Designing a minibinder against macrocin O-methyltransferase

The target is macrocin O-methyltransferase from Actinomycetes: MARSLQDALASFRIKSKVAIAKVGVDSRRLDTLVNLPKIETWRREHVPAGTPAFDERTAMYDHVHAELIGDAAIDYLEFGVFQGDSIRHWSSLNKNPESRFFGFDSFEGLPEDWKRFDGQMVKAHFDVDGVLPDIDDDRVSFVPGWFQHTLDSFLEKFEPQGQLVVHVDSDLYSSALYVLTRLDALLVPGTIVVFDEFSSVLNEFQALDNYCSAYMREYDVLASAWHYFGHLAIRMR

The starting binder is: SGYYTSEDFLKFYIDEILDTFEEIVRDYGHKLSKETLNEMKDLAEFIRNNGEVTEEQRKQILELIERIEEELS

Structure prediction before any mutation:
Amino acid sequence: MARSLQDALASFRIKSKVAIAKVGVDSRRLDTLVNLPKIETWRREHVPAGTPAFDERTAMYDHVHAELIGDAAIDYLEFGVFQGDSIRHWSSLNKNPESRFFGFDSFEGLPEDWKRFDGQMVKAHFDVDGVLPDIDDDRVSFVPGWFQHTLDSFLEKFEPQGQLVVHVDSDLYSSALYVLTRLDALLVPGTIVVFDEFSSVLNEFQALDNYCSAYMREYDVLASAWHYFGHLAIRMR
Amino acid sequence: SGYYTSEDFLKFYIDEILDTFEEIVRDYGHKLSKETLNEMKDLAEFIRNNGEVTEEQRKQILELIERIEEELS
């Protein structure tokens, strides 16, 4: 645990540098120092003793799927796909033929004529010179573009069918808050929400806290992974 | 699997404070006042020697953060 904590801190800092303008880096580091005591207060108030903390996020995903989903059909929405490791893992975990998996990301390297602001989906097996993750699963689709531009159009066509699972991996407070608030009507009791950068230099903690305060929402903490709540899984009430 | 305790938080928080201050001093120390630099170094040394972050030191950290942000802006 101690070794993996320092390794995760280093990995997080590298990842954040790529995503952030130079002027904002010091502000984000200092914001982390302000927020960490708030997260410990939150832990004492919201996280029951014995709530599992895993070394790896995939162990957390496996645990949540086994305990709360099993063979049920899910609608899985992932905000921040990157190389597709998470959406690939979830699609391999859940084998129900009626489950659907949607990955939202800008996908740098796509030709401009492939980047749509209208929420158009691209099937995962439809290869675009390796720019999209290579996932051989007909249930998996990607929604290229900024969430702020694509999510409204997607939701006009989306009819929930299975248990909703939302994965927030946006790196930015504003994007995480946008996703939670825009999805609020769909985040019915029992919905699972997973955060990929909950306690680190950001802002997913603060996005969740502000969202729940503004919308009068409550949740149960299911599990965490990597370091001090680096990854978090919750269930909406 | 395990679970997190207040001791895990303390270790994580101390490491983050020390690493952050060290990087700020190294990368931006030339933009900070001597008073701010001395306070950062004194606080880091105290935390390192005691292995704790008291309520009083938490308040001091918050005040330092505000001053650092103002001086770097």

All structures and outcomes here are computed predictions, not measurements, and real binding may differ.

What happens when the starting binder takes F9Q and E16Q, both in its first helix? Computed binding goes down sharply. Originally, F9 rests against the target's L36, P37, E40 and Y228, while E16 forms a salt bridge with target R29. The mutant cannot be placed reliably on the target. Trading a well-surrounded aromatic ring for a polar amide is a plausible cause, though the two substitutions are not separated.

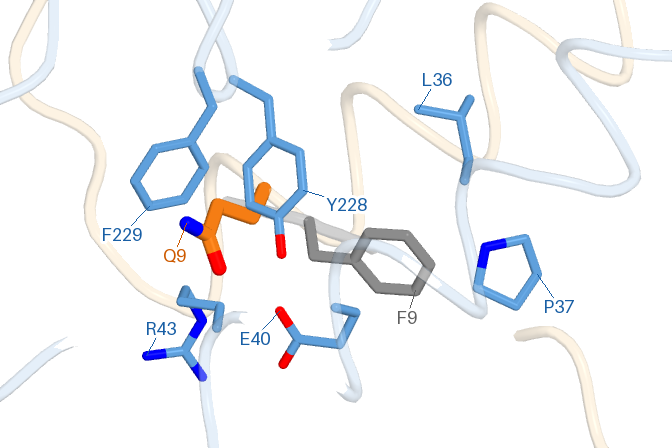
F9Q overlaid on the earlier pose, with the old side chain gray, the new one orange and target residues, including L36, P37 and Y228, blue. In every panel, a dashed line is a polar contact in that particular model; a bond that most other predictions lack is treated as absent in the text.

How does the starting binder respond to E16K with I17V? This mutant is a better predicted binder and becomes the current lead. K16 gives up the salt bridge to target R29, but stays against the target's L33 and L36 and forms a hydrogen bond to its S200 backbone. The shorter V17 only grazes target L33. The salt bridge therefore seems dispensable, although neither substitution can take the credit alone.

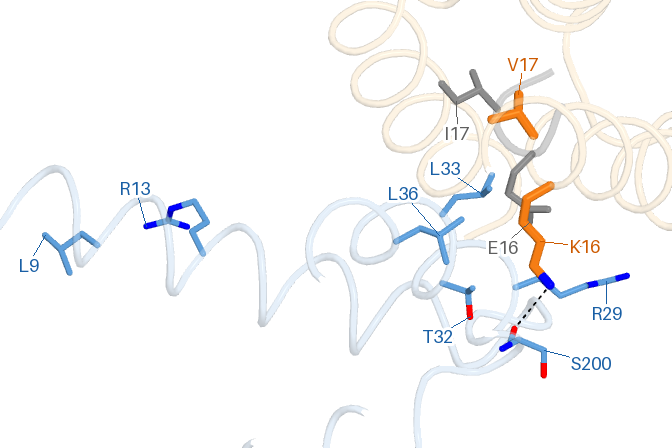
E16K and I17V near target R29, L33, L36 and S200.

What do two first-helix tryptophans, F12W and I24W, do to the current lead? They are expected to hurt badly. Binder F12 lies against the target's L36 and Y228, and I24 against its L30. With both enlarged, no dependable bound arrangement emerges, so contacts cannot show which is responsible.

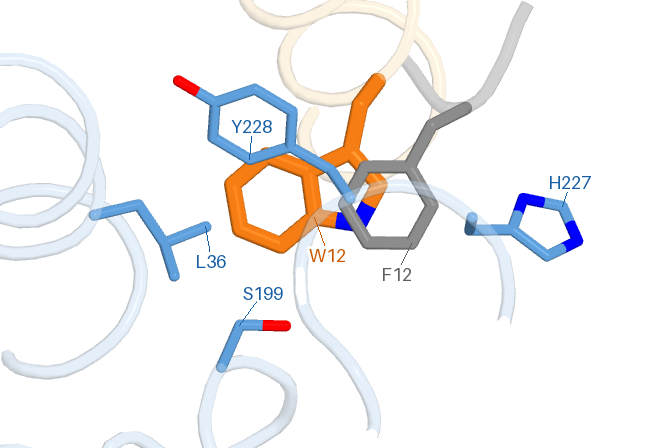
Binder F12W with target L36, S199, H227 and Y228.

What if F12W is paired with the loop substitution G51Q? The mutant underperforms the current lead in silico. W12 keeps the contacts with target L36 and Y228 and adds S199, while binder position 51 has no lasting contact before or after. The larger ring may fit less comfortably, but the contacts reveal no clear cause.

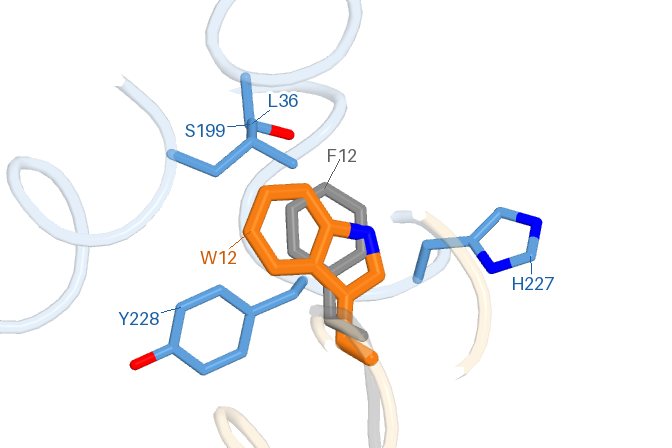
Binder F12W beside target L36, S199 and Y228.

How much does the single hydroxyl added by F21Y matter in the first helix? It makes a far poorer predicted binder. F21 only brushes target L33, whereas Y21 meets target F12 in a shifted pose. The binder gains contacts with target A19 and V23, but its third-helix residues L62 and I65 leave target V34 and L30. The polar hydroxyl may be awkward in these nonpolar surroundings.

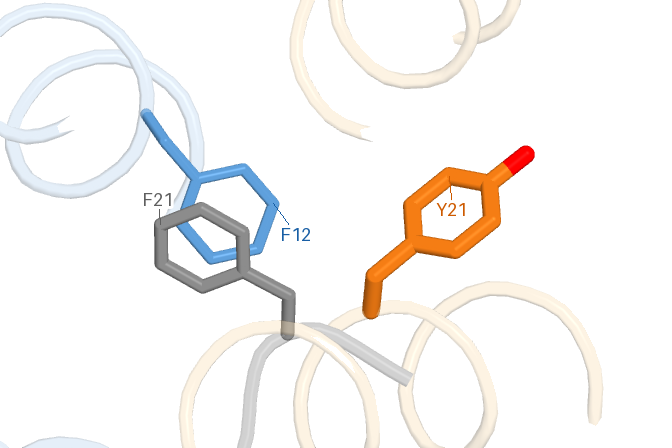
F21Y and target F12, with the old binder overlaid on the new pose.

What comes of combining I24W with G51Q? Computed binding falls far below that of the current lead. W24 retains the contact with target L30 and also reaches target F12, while Q51 stays unengaged. The binder moves, gaining a salt bridge from E66 to target K15 but again losing its third-helix hold on target V34 and L30. The new contacts apparently do not repay that loss.

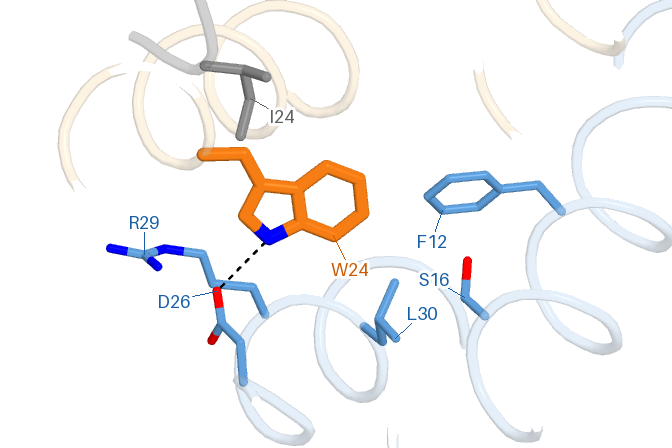
I24W among target F12, S16, R29 and L30.

How does F12W fare alongside another loop substitution, E52K? The mutant is expected to be a weaker binder. Binder position 52 has no stable target contact with either charge. W12 adds target S199 and H227 to its neighbors, while binder Y4 loses both its packing against H227 and its hydrogen bond to that residue's backbone. Tryptophan may be crowding Y4 here, though F12W is never tested alone.

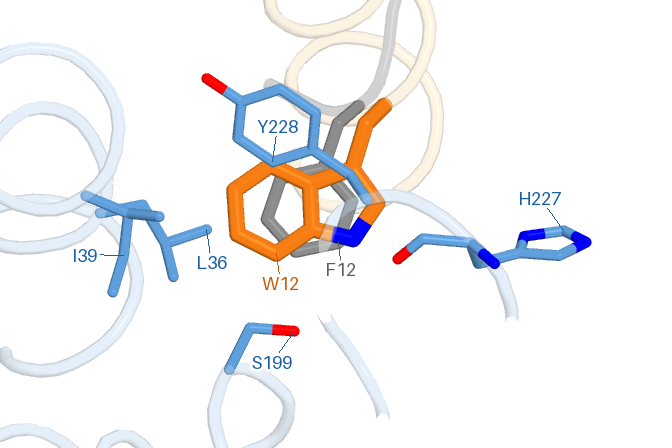
Binder F12W with target L36, I39, S199, H227 and Y228.

And if I24W comes with F21L? This mutant underperforms by a wide margin in silico. L21 loses the phenylalanine's faint contact with target L33, and W24 touches only target L30, as isoleucine does. The pose changes and binder L62 and I65 part from target V34 and L30, seemingly with nothing to compensate.

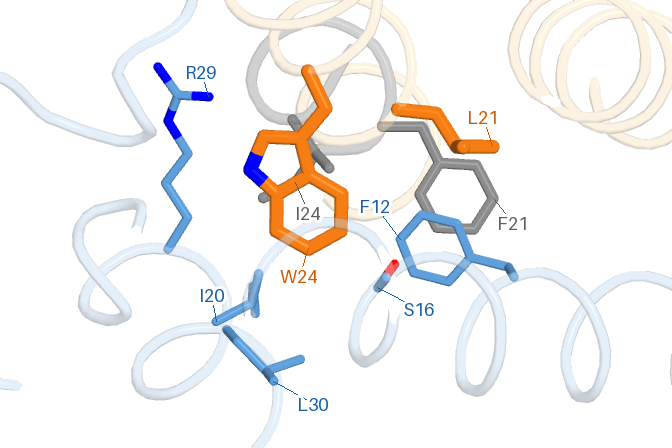
I24W and F21L near target F12, I20 and L30, with the old binder overlaid on the new pose.

What is the effect of L10N, in the first helix? Computed binding goes up, and the substitution joins E16K and I17V in the current lead. Neither the leucine nor the smaller, polar asparagine touches the target consistently, so direct contacts do not explain the gain.

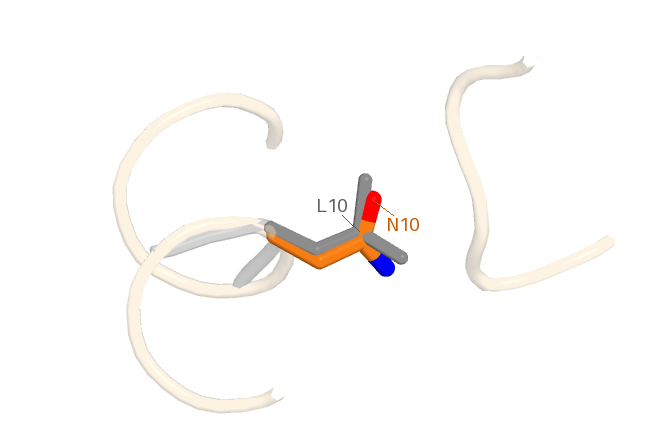
L10N, with the old binder overlaid on the new pose and no target residue close enough to draw.

What follows when this lead takes I24W together with L62S in the third helix? The mutant outperforms it in silico, and both substitutions are carried forward. Where I24 meets only target L30, W24 nestles among the target's F12, I20, V25 and L30, a hydrophobic patch suited to a broad ring. S62 gives up the contact with target V34. The binder shifts, bringing F9 to target A2 and Y13 to target A2 and L5, while D27 loses a salt bridge to target R29. Removing the leucine may let the binder settle where tryptophan fits, but N10 is also new since the earlier I24W mutants, so the cause is not isolated.

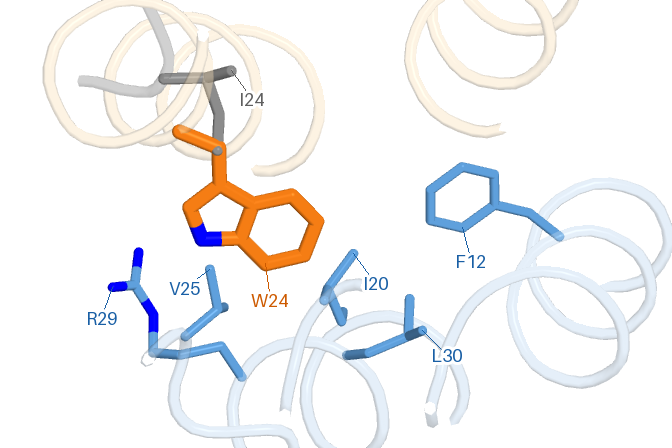
I24W with target F12, I20, V25 and L30, the old binder overlaid on the new pose.

How do F9I and W24Y affect the current lead? They yield a much poorer predicted binder, with no trustworthy placement on the target. In the lead, F9 spans target A2, L36, P37, E40 and Y228, and W24 covers the patch around target I20. Smaller side chains may underfill either site or both.

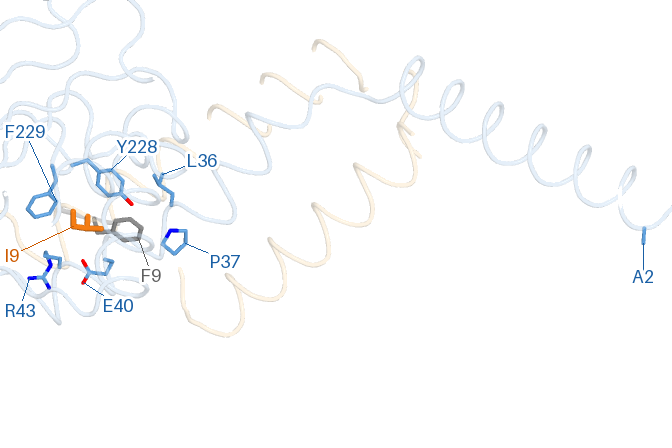
F9I amid target A2, L36, P37, E40 and Y228.

What about E39M and N50L, in the second helix? Computed binding drops steeply. E39 lies against target F12 and pairs with the positive charge of target K15, while N50 just skims target M1. Neither replacement holds a contact, and the binder shifts, with F9 and Y13 losing their contacts near the target's N-terminus. Methionine cannot form the salt bridge, which is a likely contributor, though N50L may share the blame.

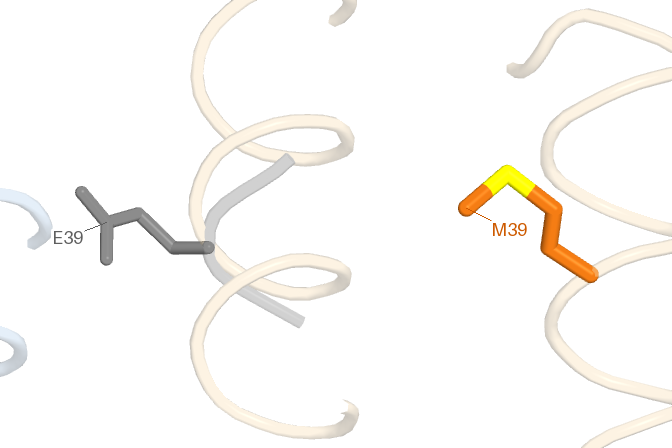
E39M, with the old binder overlaid on the new pose and no target residue near enough to show.

What does an aromatic ring at binder position 10, N10F, bring? It is expected to hurt. In the current lead N10 touches target M1, and F10 reaches both M1 and A2. However, binder I14 loses target M1 and binder L43 loses target F12, suggesting that the bulky ring disturbs packing elsewhere.

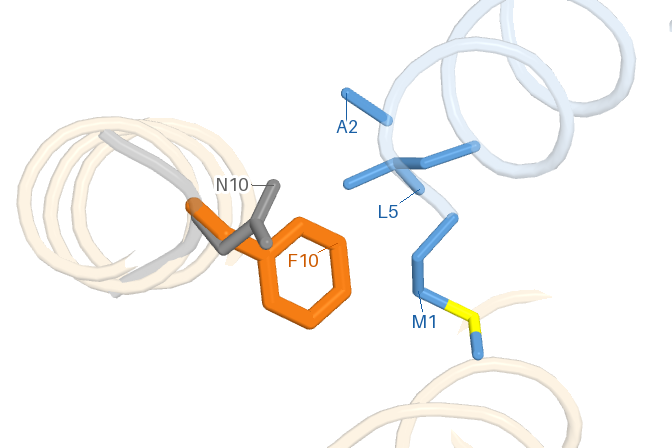
N10F beside target M1, A2 and L5.

Does shortening a first-helix side chain with I14V make a difference? Computed binding is essentially unchanged, and the current lead keeps I14. Valine trades isoleucine's contact with target M1 for glancing ones with M1 and L5, while binder L32 picks up target V23. Close packing at position 14 appears not to be critical.

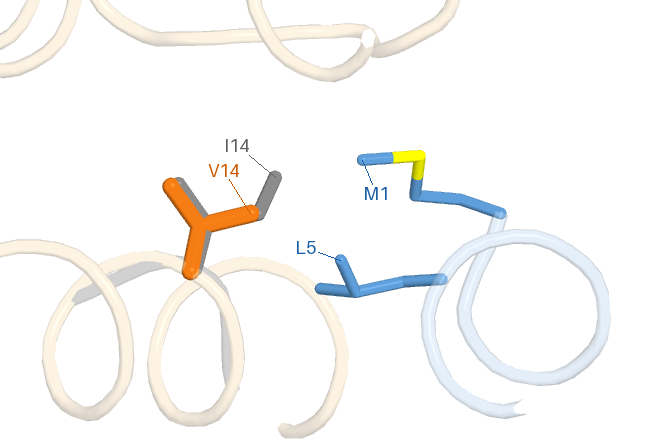
I14V next to target M1 and L5.

What happens with F12H and F21Y together in the binder? The mutant is expected to be a far weaker binder. H12 still meets target L36 and Y228, and Y21 still meets target F12. Elsewhere, binder T20 and E23 gain packing against target R29, but F9 loses target A2 and Y13 loses A2 and L5. More polar rings may suit these sites less well, consistent with the earlier result for F21Y alone.

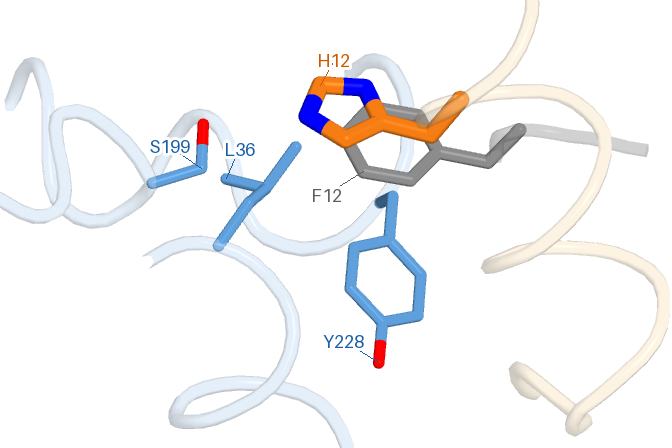
Binder F12H with target L36, S199 and Y228.

The best design overall carries L10N, E16K, I17V, I24W and L62S, and is a far better predicted binder than the start: SGYYTSEDFNKFYIDKVLDTFEEWVRDYGHKLSKETLNEMKDLAEFIRNNGEVTEEQRKQISELIERIEEELS

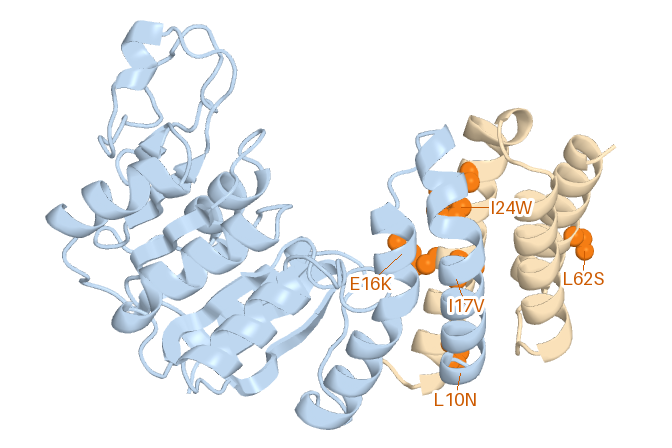
The whole final complex, with the target pale blue, the binder pale orange and side chains that differ from the start as orange spheres.

The predictions favor a binder whose first helix presents a row of aromatic side chains. F9 and F12 cover the target's L36 and Y228, Y13 reaches from its L5 to its L33 and P37, and F21 and W24 meet its F12, with W24 extending to I20, V25 and L30. Tryptophan at 24 is favored only in the design that also has N10 and S62. In the second helix, nonpolar M40, L43, F46 and I47 line the target's N-terminal helix.

Polar contacts frame this modelled core. Binder Y4 forms hydrogen bonds with target R43 and the H227 backbone, S6 does so with target E40 and R43, and the acidic E23 and E39 pair with target R29 and K15, respectively. At binder position 10 the predictions prefer asparagine to leucine or phenylalanine, and position 16 need not be acidic. They argue against tyrosine at 21 and, on the evidence of paired substitutions only, against replacing the binder's F9, F12 or E39.